# A minibinder against a Bacillaceae single-stranded DNA-binding protein

Target, a single-stranded DNA-binding protein from Bacillaceae (possibly one domain of it): MGDINRCIVSGRLVKNPTLYYIERNNEQVAVCQFSIASDRGHRKNPNYIDIVVWREYGESCANHLVAGQEVTVDGKIVTRFRIDNGKNIKITELHAEEVKFGQKPKNESK

Starting minibinder, 94 residues: DKYKEALRNFFEEALAYVEAILNDPRLIKIITRAFRSLGVDEKSLIKFLKEVKALIKDAINSIDDDDDEVVYNRYHLYKDVKKLLKMFKEALSQ

Co-folded model of the target and the binder:
Amino acid sequence: MGDINRCIVSGRLVKNPTLYYIERNNEQVAVCQFSIASDRGHRKNPNYIDIVVWREYGESCANHLVAGQEVTVDGKIVTRFRIDNGKNIKITELHAEEVKFGQKPKNESK
Amino acid sequence: DKYKEALRNFFEEALAYVEAILNDPRLIKIITRAFRSLGVDEKSLIKFLKEVKALIKDAINSIDDDDDEVVYNRYHLYKDVKKLLKMFKEALSQ
């Protein structure tokens, strides 16, 4: 058994989700990625939190969530390294177990 | 499995490429010059390459691990290393 790892945050999507697929055991596994801006209070810059959603749930998020939409995400913190411009950068992502879809932005698309 | 063998071969070739750079002071100097605008000096480049080597070795050692987080991390490492090798090959072709 590992240590306790749980994180619940809310915010609004920075832009539309990205959906891509990873090959695993001769099958394709969907991965949905998006970032949320999570407000810290009056006149403060938001916390930007990177979200990962797996498989069919990830496809659903990618197909239904849009930039500006409010969500509440419940999941666990996972870290990895990214190699960027001659540096190894530690990346922290929230791997979602549950995403509650909230209010969509008031912008209209025609 | 052909996919895992292709991925293992990629990482083994990448490992050999990084080790060749680490073992050749001339290549270190060329790459350091190419990356100088990013604030990279020879000492930091060597440290960076040793860290990349360790990440590649971990990916090779875990190639048969199908845990979601391991597969996810390996996929992203593959993309990053592929981009890095393109940058190194371009710098060394000068």

The site consists mostly of strands, together with their connecting loops. Binder helix 4 lies across the strands, placing Y72 among target V31, Q33, V52, W54, R80, E93 and H95, while its D68 and E69 pair with basic target side chains. Binder helices 2 and 3 meet the target segment from F81 to N88, which turns through a loop at N85 and G86.

All structures and effects on binding described here are estimates from computation, and none has been measured. Each mutant is built from and compared with the reference, meaning the best design up to that point. Mutations always refer to the binder.

## Helix 4 and the target's strands

N73D, in helix 4, leaves the ranking essentially unchanged. Asparagine and aspartate both only graze target T79 and R80, and the new negative charge forms no salt bridge with the arginine. Elsewhere, binder E51 loses its hydrogen bond to target N88. The starting design remains the reference.

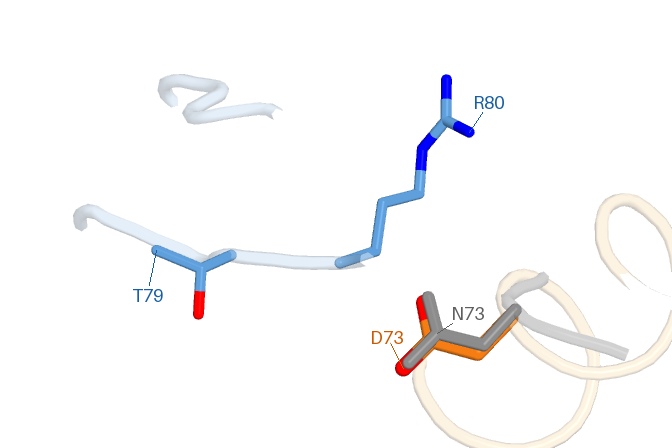
N73D beside target T79 and R80, with the old side chain in gray, the new one in orange and target residues in blue. In every panel, a dashed line is a polar contact in that particular model; the description keeps to bonds found in a majority of the models.

N73R is expected to enhance affinity. The longer side chain hydrogen-bonds to the backbone of target T79 and packs against target R80, although binder D66 loses a hydrogen bond to target N25 and binder Y72 leaves target V31. Arginine probably helps by carrying a hydrogen-bond donor farther than asparagine can. This mutant becomes the reference.

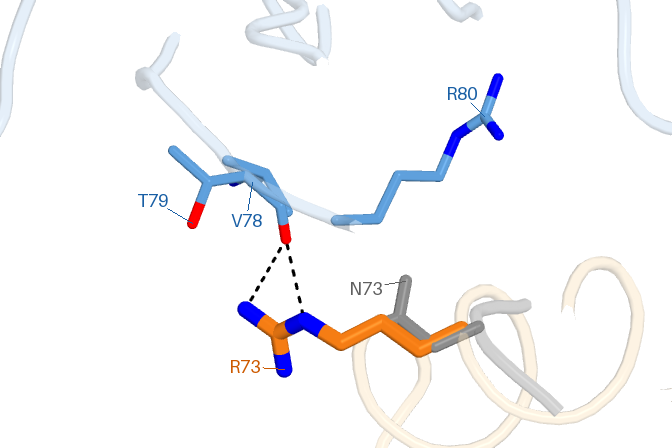
N73R with target V78, T79 and R80.

The double mutant Y3R/Y72M ranks lower. In helix 1, R3 adds a salt bridge to the existing packing against target E23. M72 still touches target V52 and W54, but gives up the tyrosine's hydrogen bonds to Q33 and E93 and its packing on R80, E93 and H95. The loss of a broad ring is the likelier cause, though the two mutations are not separated.

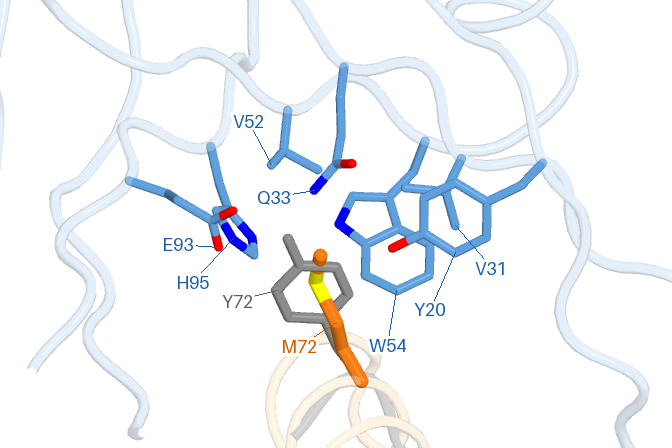
Y72M with target Y20, V31, Q33, V52, W54, E93 and H95.

L55M with R73Y is predicted to destabilize the complex. In helix 3, position 55 changes partner from target F81 to I83. Y73 packs on target R80 but does not make the arginine's hydrogen bond to the T79 backbone. Either change could account for the result, which occurs even though binder D66 regains its bond to target N25.

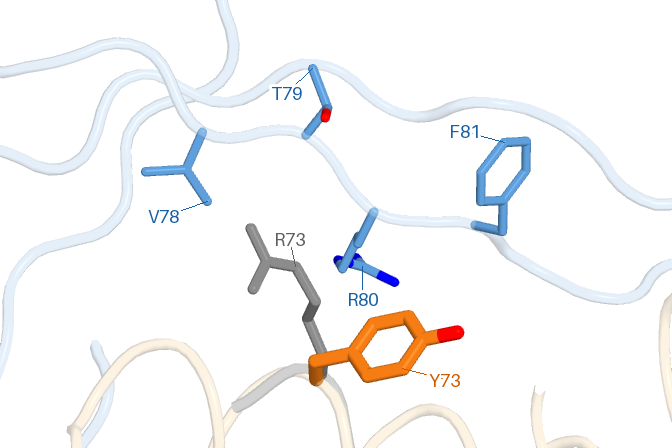
R73Y with target V78, T79, R80 and F81.

D68T, near the beginning of helix 4, is expected to reduce affinity. Threonine keeps the packing on target W54, but the salt bridges to target R24 and R55 become hydrogen bonds from a neutral side chain. Binder R73 also loses its bond to the target backbone. The two arginines appear to prefer a negatively charged partner, and the N73R design stays as the reference.

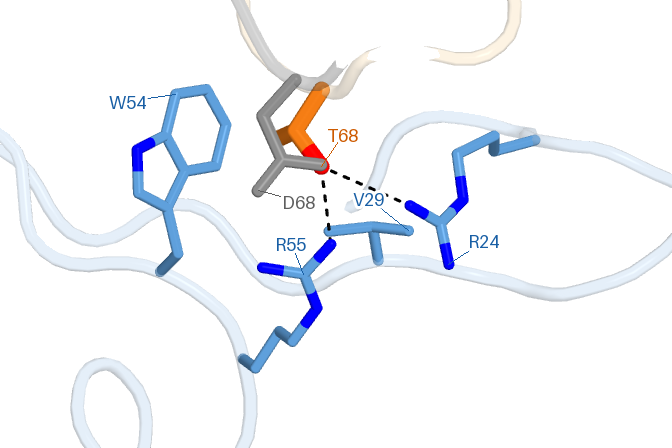
D68T with target R24, V29, W54 and R55.

## The edges of the interface and position 73

Combining D1G and F48M has no appreciable effect on rank, so neither is retained. Glycine removes a marginal contact between the binder's N terminus and target N25. In helix 3, M48 releases target I83, stays against G86 and K87, and gains a backbone hydrogen bond with N88. Binder V40 comes to touch target G86 while binder R73 leaves target R80, and these gains and losses may roughly cancel.

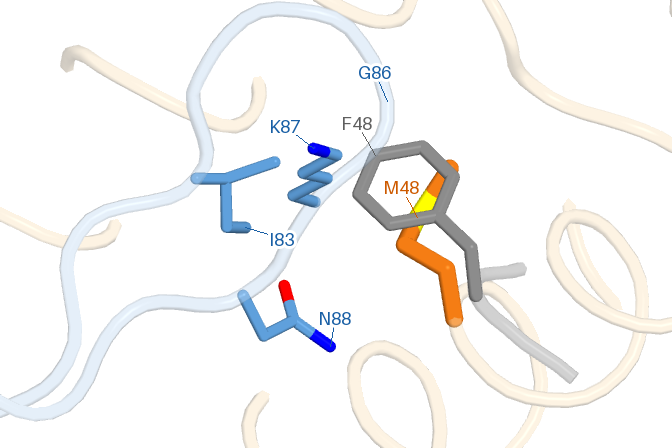
F48M with target I83, G86, K87 and N88.

D66S/R73L ranks below the reference. Position 66, in the loop before helix 4, keeps its backbone hydrogen bond to target R24. Leucine packs on target R80 but has no polar group to offer the T79 backbone, and binder Y72 exchanges target R80 for V31. As with tyrosine at 73, packing alone seems a poor substitute for that bond, although D66S may contribute.

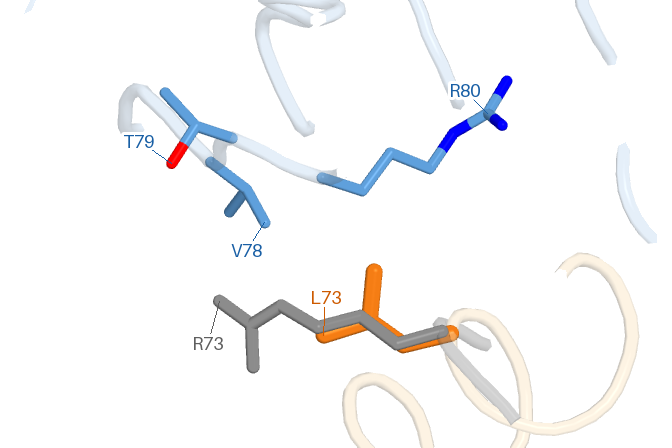
R73L with target V78, T79 and R80.

The conservative mutation L84I, farther along helix 4, is predicted to reduce affinity. Leucine makes only glancing contact with target I83, and isoleucine has no consistent contact with the target. So small a difference hardly explains the result. A β-branched side chain may fit the binder's own helix less well.

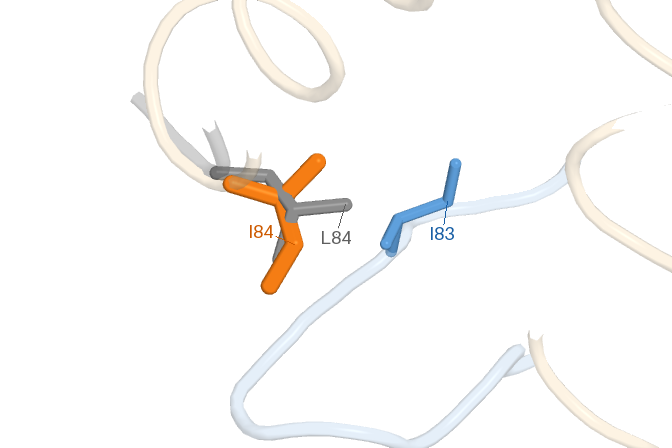
L84I beside target I83.

Together, D1N and F35W are predicted to stabilize the complex. N1 turns the faint contact with target N25 into a hydrogen bond, and binder D66 bonds to N25 as well. In helix 2, W35 packs on target G86 as phenylalanine did. Glycine leaves its backbone exposed, which may suit a wider ring, but the gain cannot be assigned to either mutation. Both join N73R in the new reference.

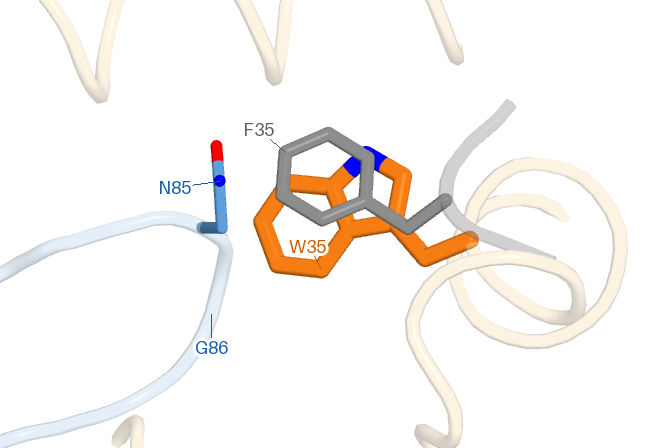
F35W with target N85 and G86.

## Aromatic and charged contacts

D68N paired with Y75I is expected to weaken binding. N68 still packs on target W54 and hydrogen-bonds to R24, but both salt bridges are gone. Two turns along helix 4, I75 keeps target I22 and loses Y20, which the tyrosine ring reached. The result agrees with the charge preference suggested by D68T, though the reduced packing at 75 may matter too.

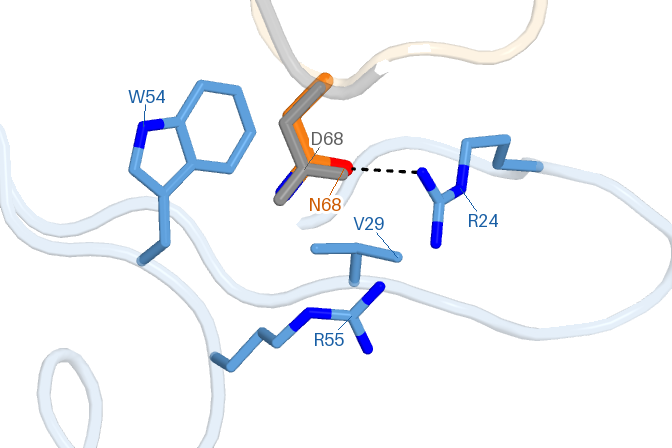
D68N with target R24, V29, W54 and R55.

The Y72L/H76S mutant ranks lower. Like methionine, leucine at 72 retains only target V52 and W54. Serine at 76 hydrogen-bonds to target R80, replacing the histidine's packing on that residue and its bond to Y20. Binder R73 also loses its backbone partner. A new salt bridge from binder D80 to target R82 apparently cannot offset two smaller side chains at the center of the site.

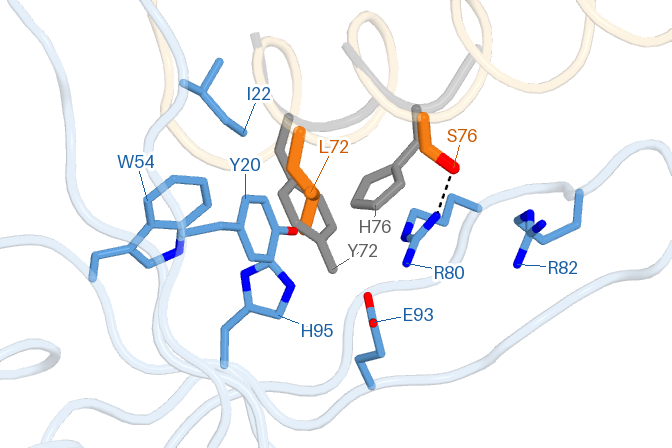
Y72L and H76S with target Y20, I22, W54, R80, R82, E93 and H95.

F48V with Y72F ranks about level with the reference and is not carried forward. F72 cannot hydrogen-bond to target Q33 or E93, yet it preserves the packing on V52, W54, R80, E93 and H95. V48 loses target I83, while binder L84 picks up that contact and binder E51 and M87 engage target N88 and N85, respectively. Set beside the methionine and leucine mutants, this suggests that the ring at 72 matters more than the hydroxyl, although the new contacts could mask a cost.

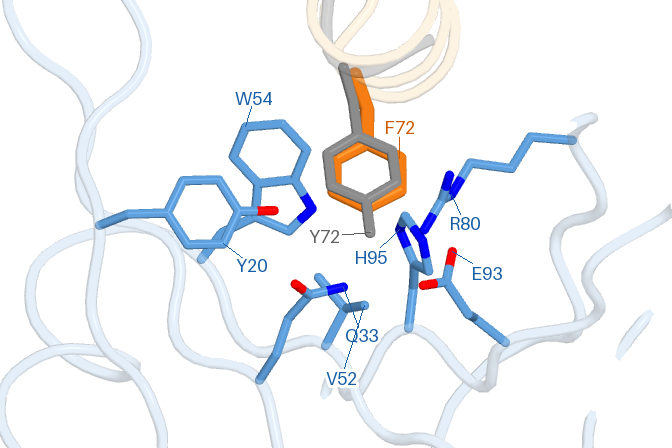
Y72F with target Y20, Q33, V52, W54, R80, E93 and H95.

In helix 2, L38R is predicted to destabilize the complex. Both side chains pack on target N85, so the contacts offer no explanation. Arginine gains no polar partner on the target and may disturb hydrophobic packing within the binder.

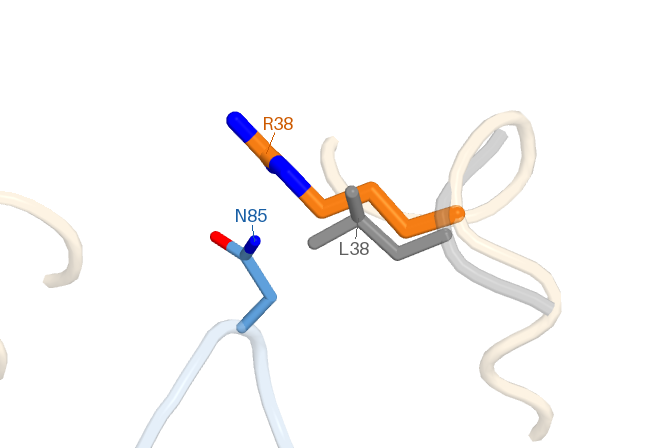
L38R beside target N85.

The adjacent mutations D68E and E69V are expected to enhance affinity. The longer E68 keeps the salt bridge to target R55 and the packing on W54, and it now packs against R24 instead of pairing with its charge. V69 gives up the salt bridge to target K76 and stays against V78, a hydrophobic neighbor well suited to valine. Elsewhere, binder E51 bonds to target N88, while binder D66 loses its bond to target N25 and binder R73 leaves target R80. Better nonpolar fit with one acid retained may outweigh the lost ion pairs, but the individual effects are unknown. Both mutations enter the reference.

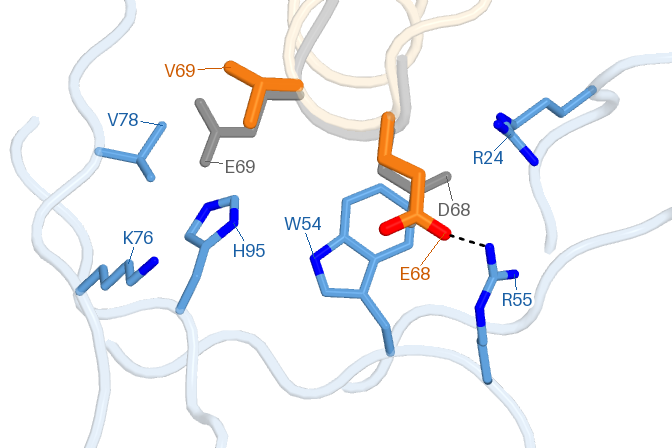
D68E and E69V with target R24, W54, R55, K76, V78 and H95.

## The N-terminal region and helix 4

Y3W/D80Y ranks far lower, and the mutant cannot be placed reliably on the target. In the reference, Y3 packs on target E23, and D80 in helix 4 packs on target I83 and hydrogen-bonds to its backbone. A bulky tyrosine might disrupt that close approach, but without a trustworthy structure neither mutation can be singled out.

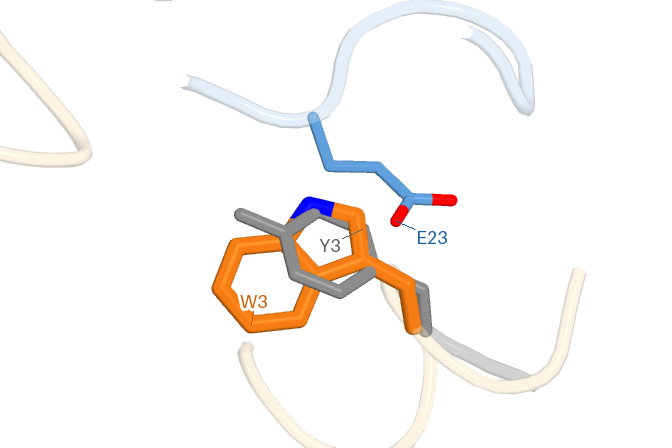
Y3W beside target E23, with the mutant overlaid on the reference pose.

N1Y combined with H76Q is predicted to reduce affinity. In the current reference, N1 only brushes target N26, and tyrosine does the same. Q76 reproduces the histidine's hydrogen bond to target Y20 and its packing on R80. Apart from a lost bond between binder E51 and target N88, the contacts give little reason for the decline. The rigid histidine ring may fit better than a flexible amide.

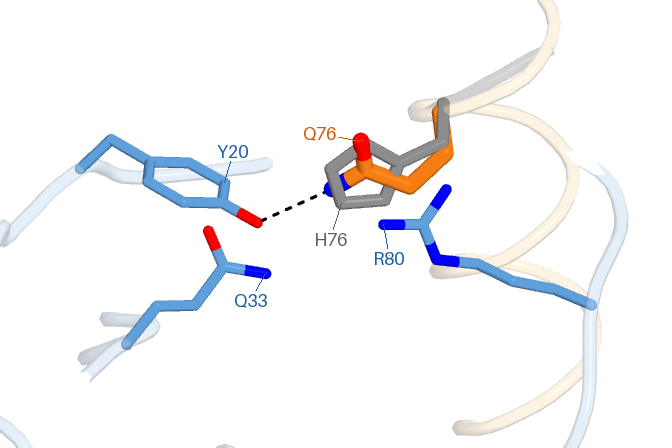
H76Q with target Y20, Q33 and R80.

E68D with V71P is expected to reduce affinity sharply. D68 forms a salt bridge with target R24 but loses R55 and W54, and binder Y72 shifts from target V52 to V31. P71 still touches target R24. Aspartate at 68 is compatible with the earlier references, so suspicion falls mainly on proline, which lacks the backbone NH used in helical hydrogen bonding and may distort helix 4.

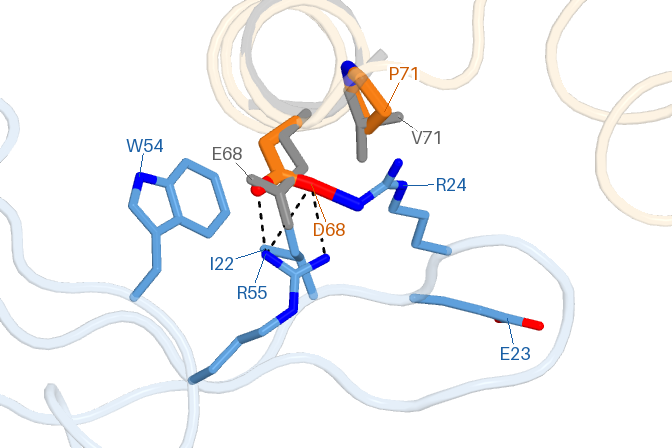
E68D and V71P with target I22, E23, R24, W54 and R55.

Y3R/L84W ranks much lower. R3 again adds a salt bridge with target E23. W84 hydrogen-bonds to the backbone of target I83 and packs along I83, D84, N85 and G86, a stretch that leucine scarcely reaches. These added contacts do not account for the drop. The large indole may strain the target loop or the binder's fold, and Y3R, present in both this and an earlier lower-ranking mutant, may share responsibility.

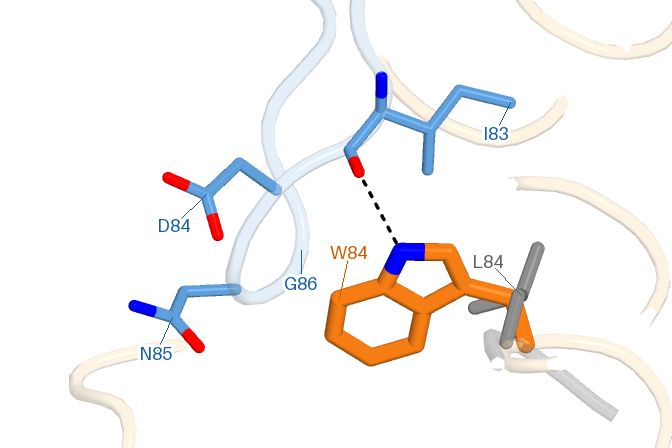
L84W with target I83, D84, N85 and G86.

H76K is predicted to destabilize the complex severely, leaving no dependable binding pose. The histidine it replaces hydrogen-bonds to target Y20 and packs on R80. Lysine would put a flexible, positively charged side chain beside that arginine, so repulsion and poorer fit are plausible causes. The reference is unchanged.

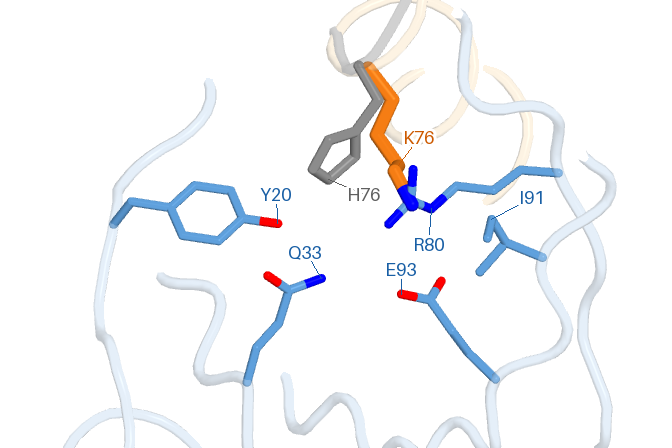
H76K with target Y20, Q33, R80, I91 and E93, with the mutant overlaid on the reference pose.

## The complete interface

The best design carries D1N, F35W, D68E, E69V and N73R. It ranks far above the starting design, and its interface is predicted with confidence.

Best design: NKYKEALRNFFEEALAYVEAILNDPRLIKIITRAWRSLGVDEKSLIKFLKEVKALIKDAINSIDDDDEVVVYRRYHLYKDVKKLLKMFKEALSQ

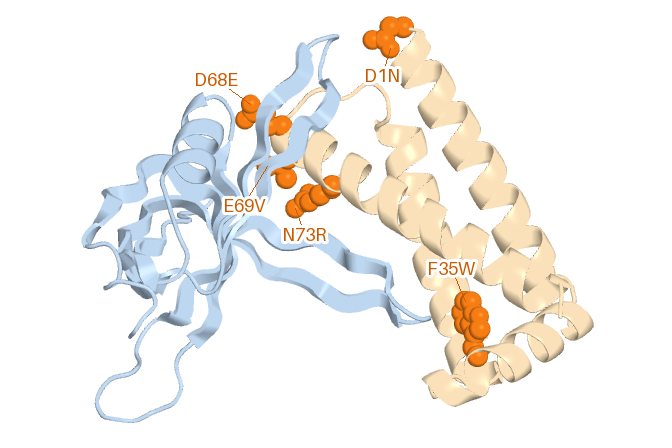
The whole complex, with the target in pale blue, the binder in pale orange and the side chains that differ from the start as orange spheres.

The predictions favor an intact helix 4 laid across the target's strands. Binder position 72 calls for an aromatic ring that spans target V52, W54, R80, E93 and H95, with the hydroxyl apparently optional. Arginine is preferred at 73, where it reaches the target T79 backbone, and histidine at 76, between target Y20 and R80. Position 68 favors an acid near target R24 and R55, best modelled as glutamate alongside valine at 69, which rests on target V78. Binder Y75 covers target Y20 and I22, and binder D80 holds the backbone of target I83.

Around the target's F81 to N88 segment, the favored binder surface is largely hydrophobic, with W35 (introduced together with N1), L38, V52, L55 and a fairly tolerant position 48. The predictions argue most directly against lysine at 76, threonine at 68, arginine at 38 and isoleucine at 84. Evidence from double mutants also discourages nonaromatic residues at 72, proline at 71, and bulky rings at 80 or 84, even where a ring adds contacts.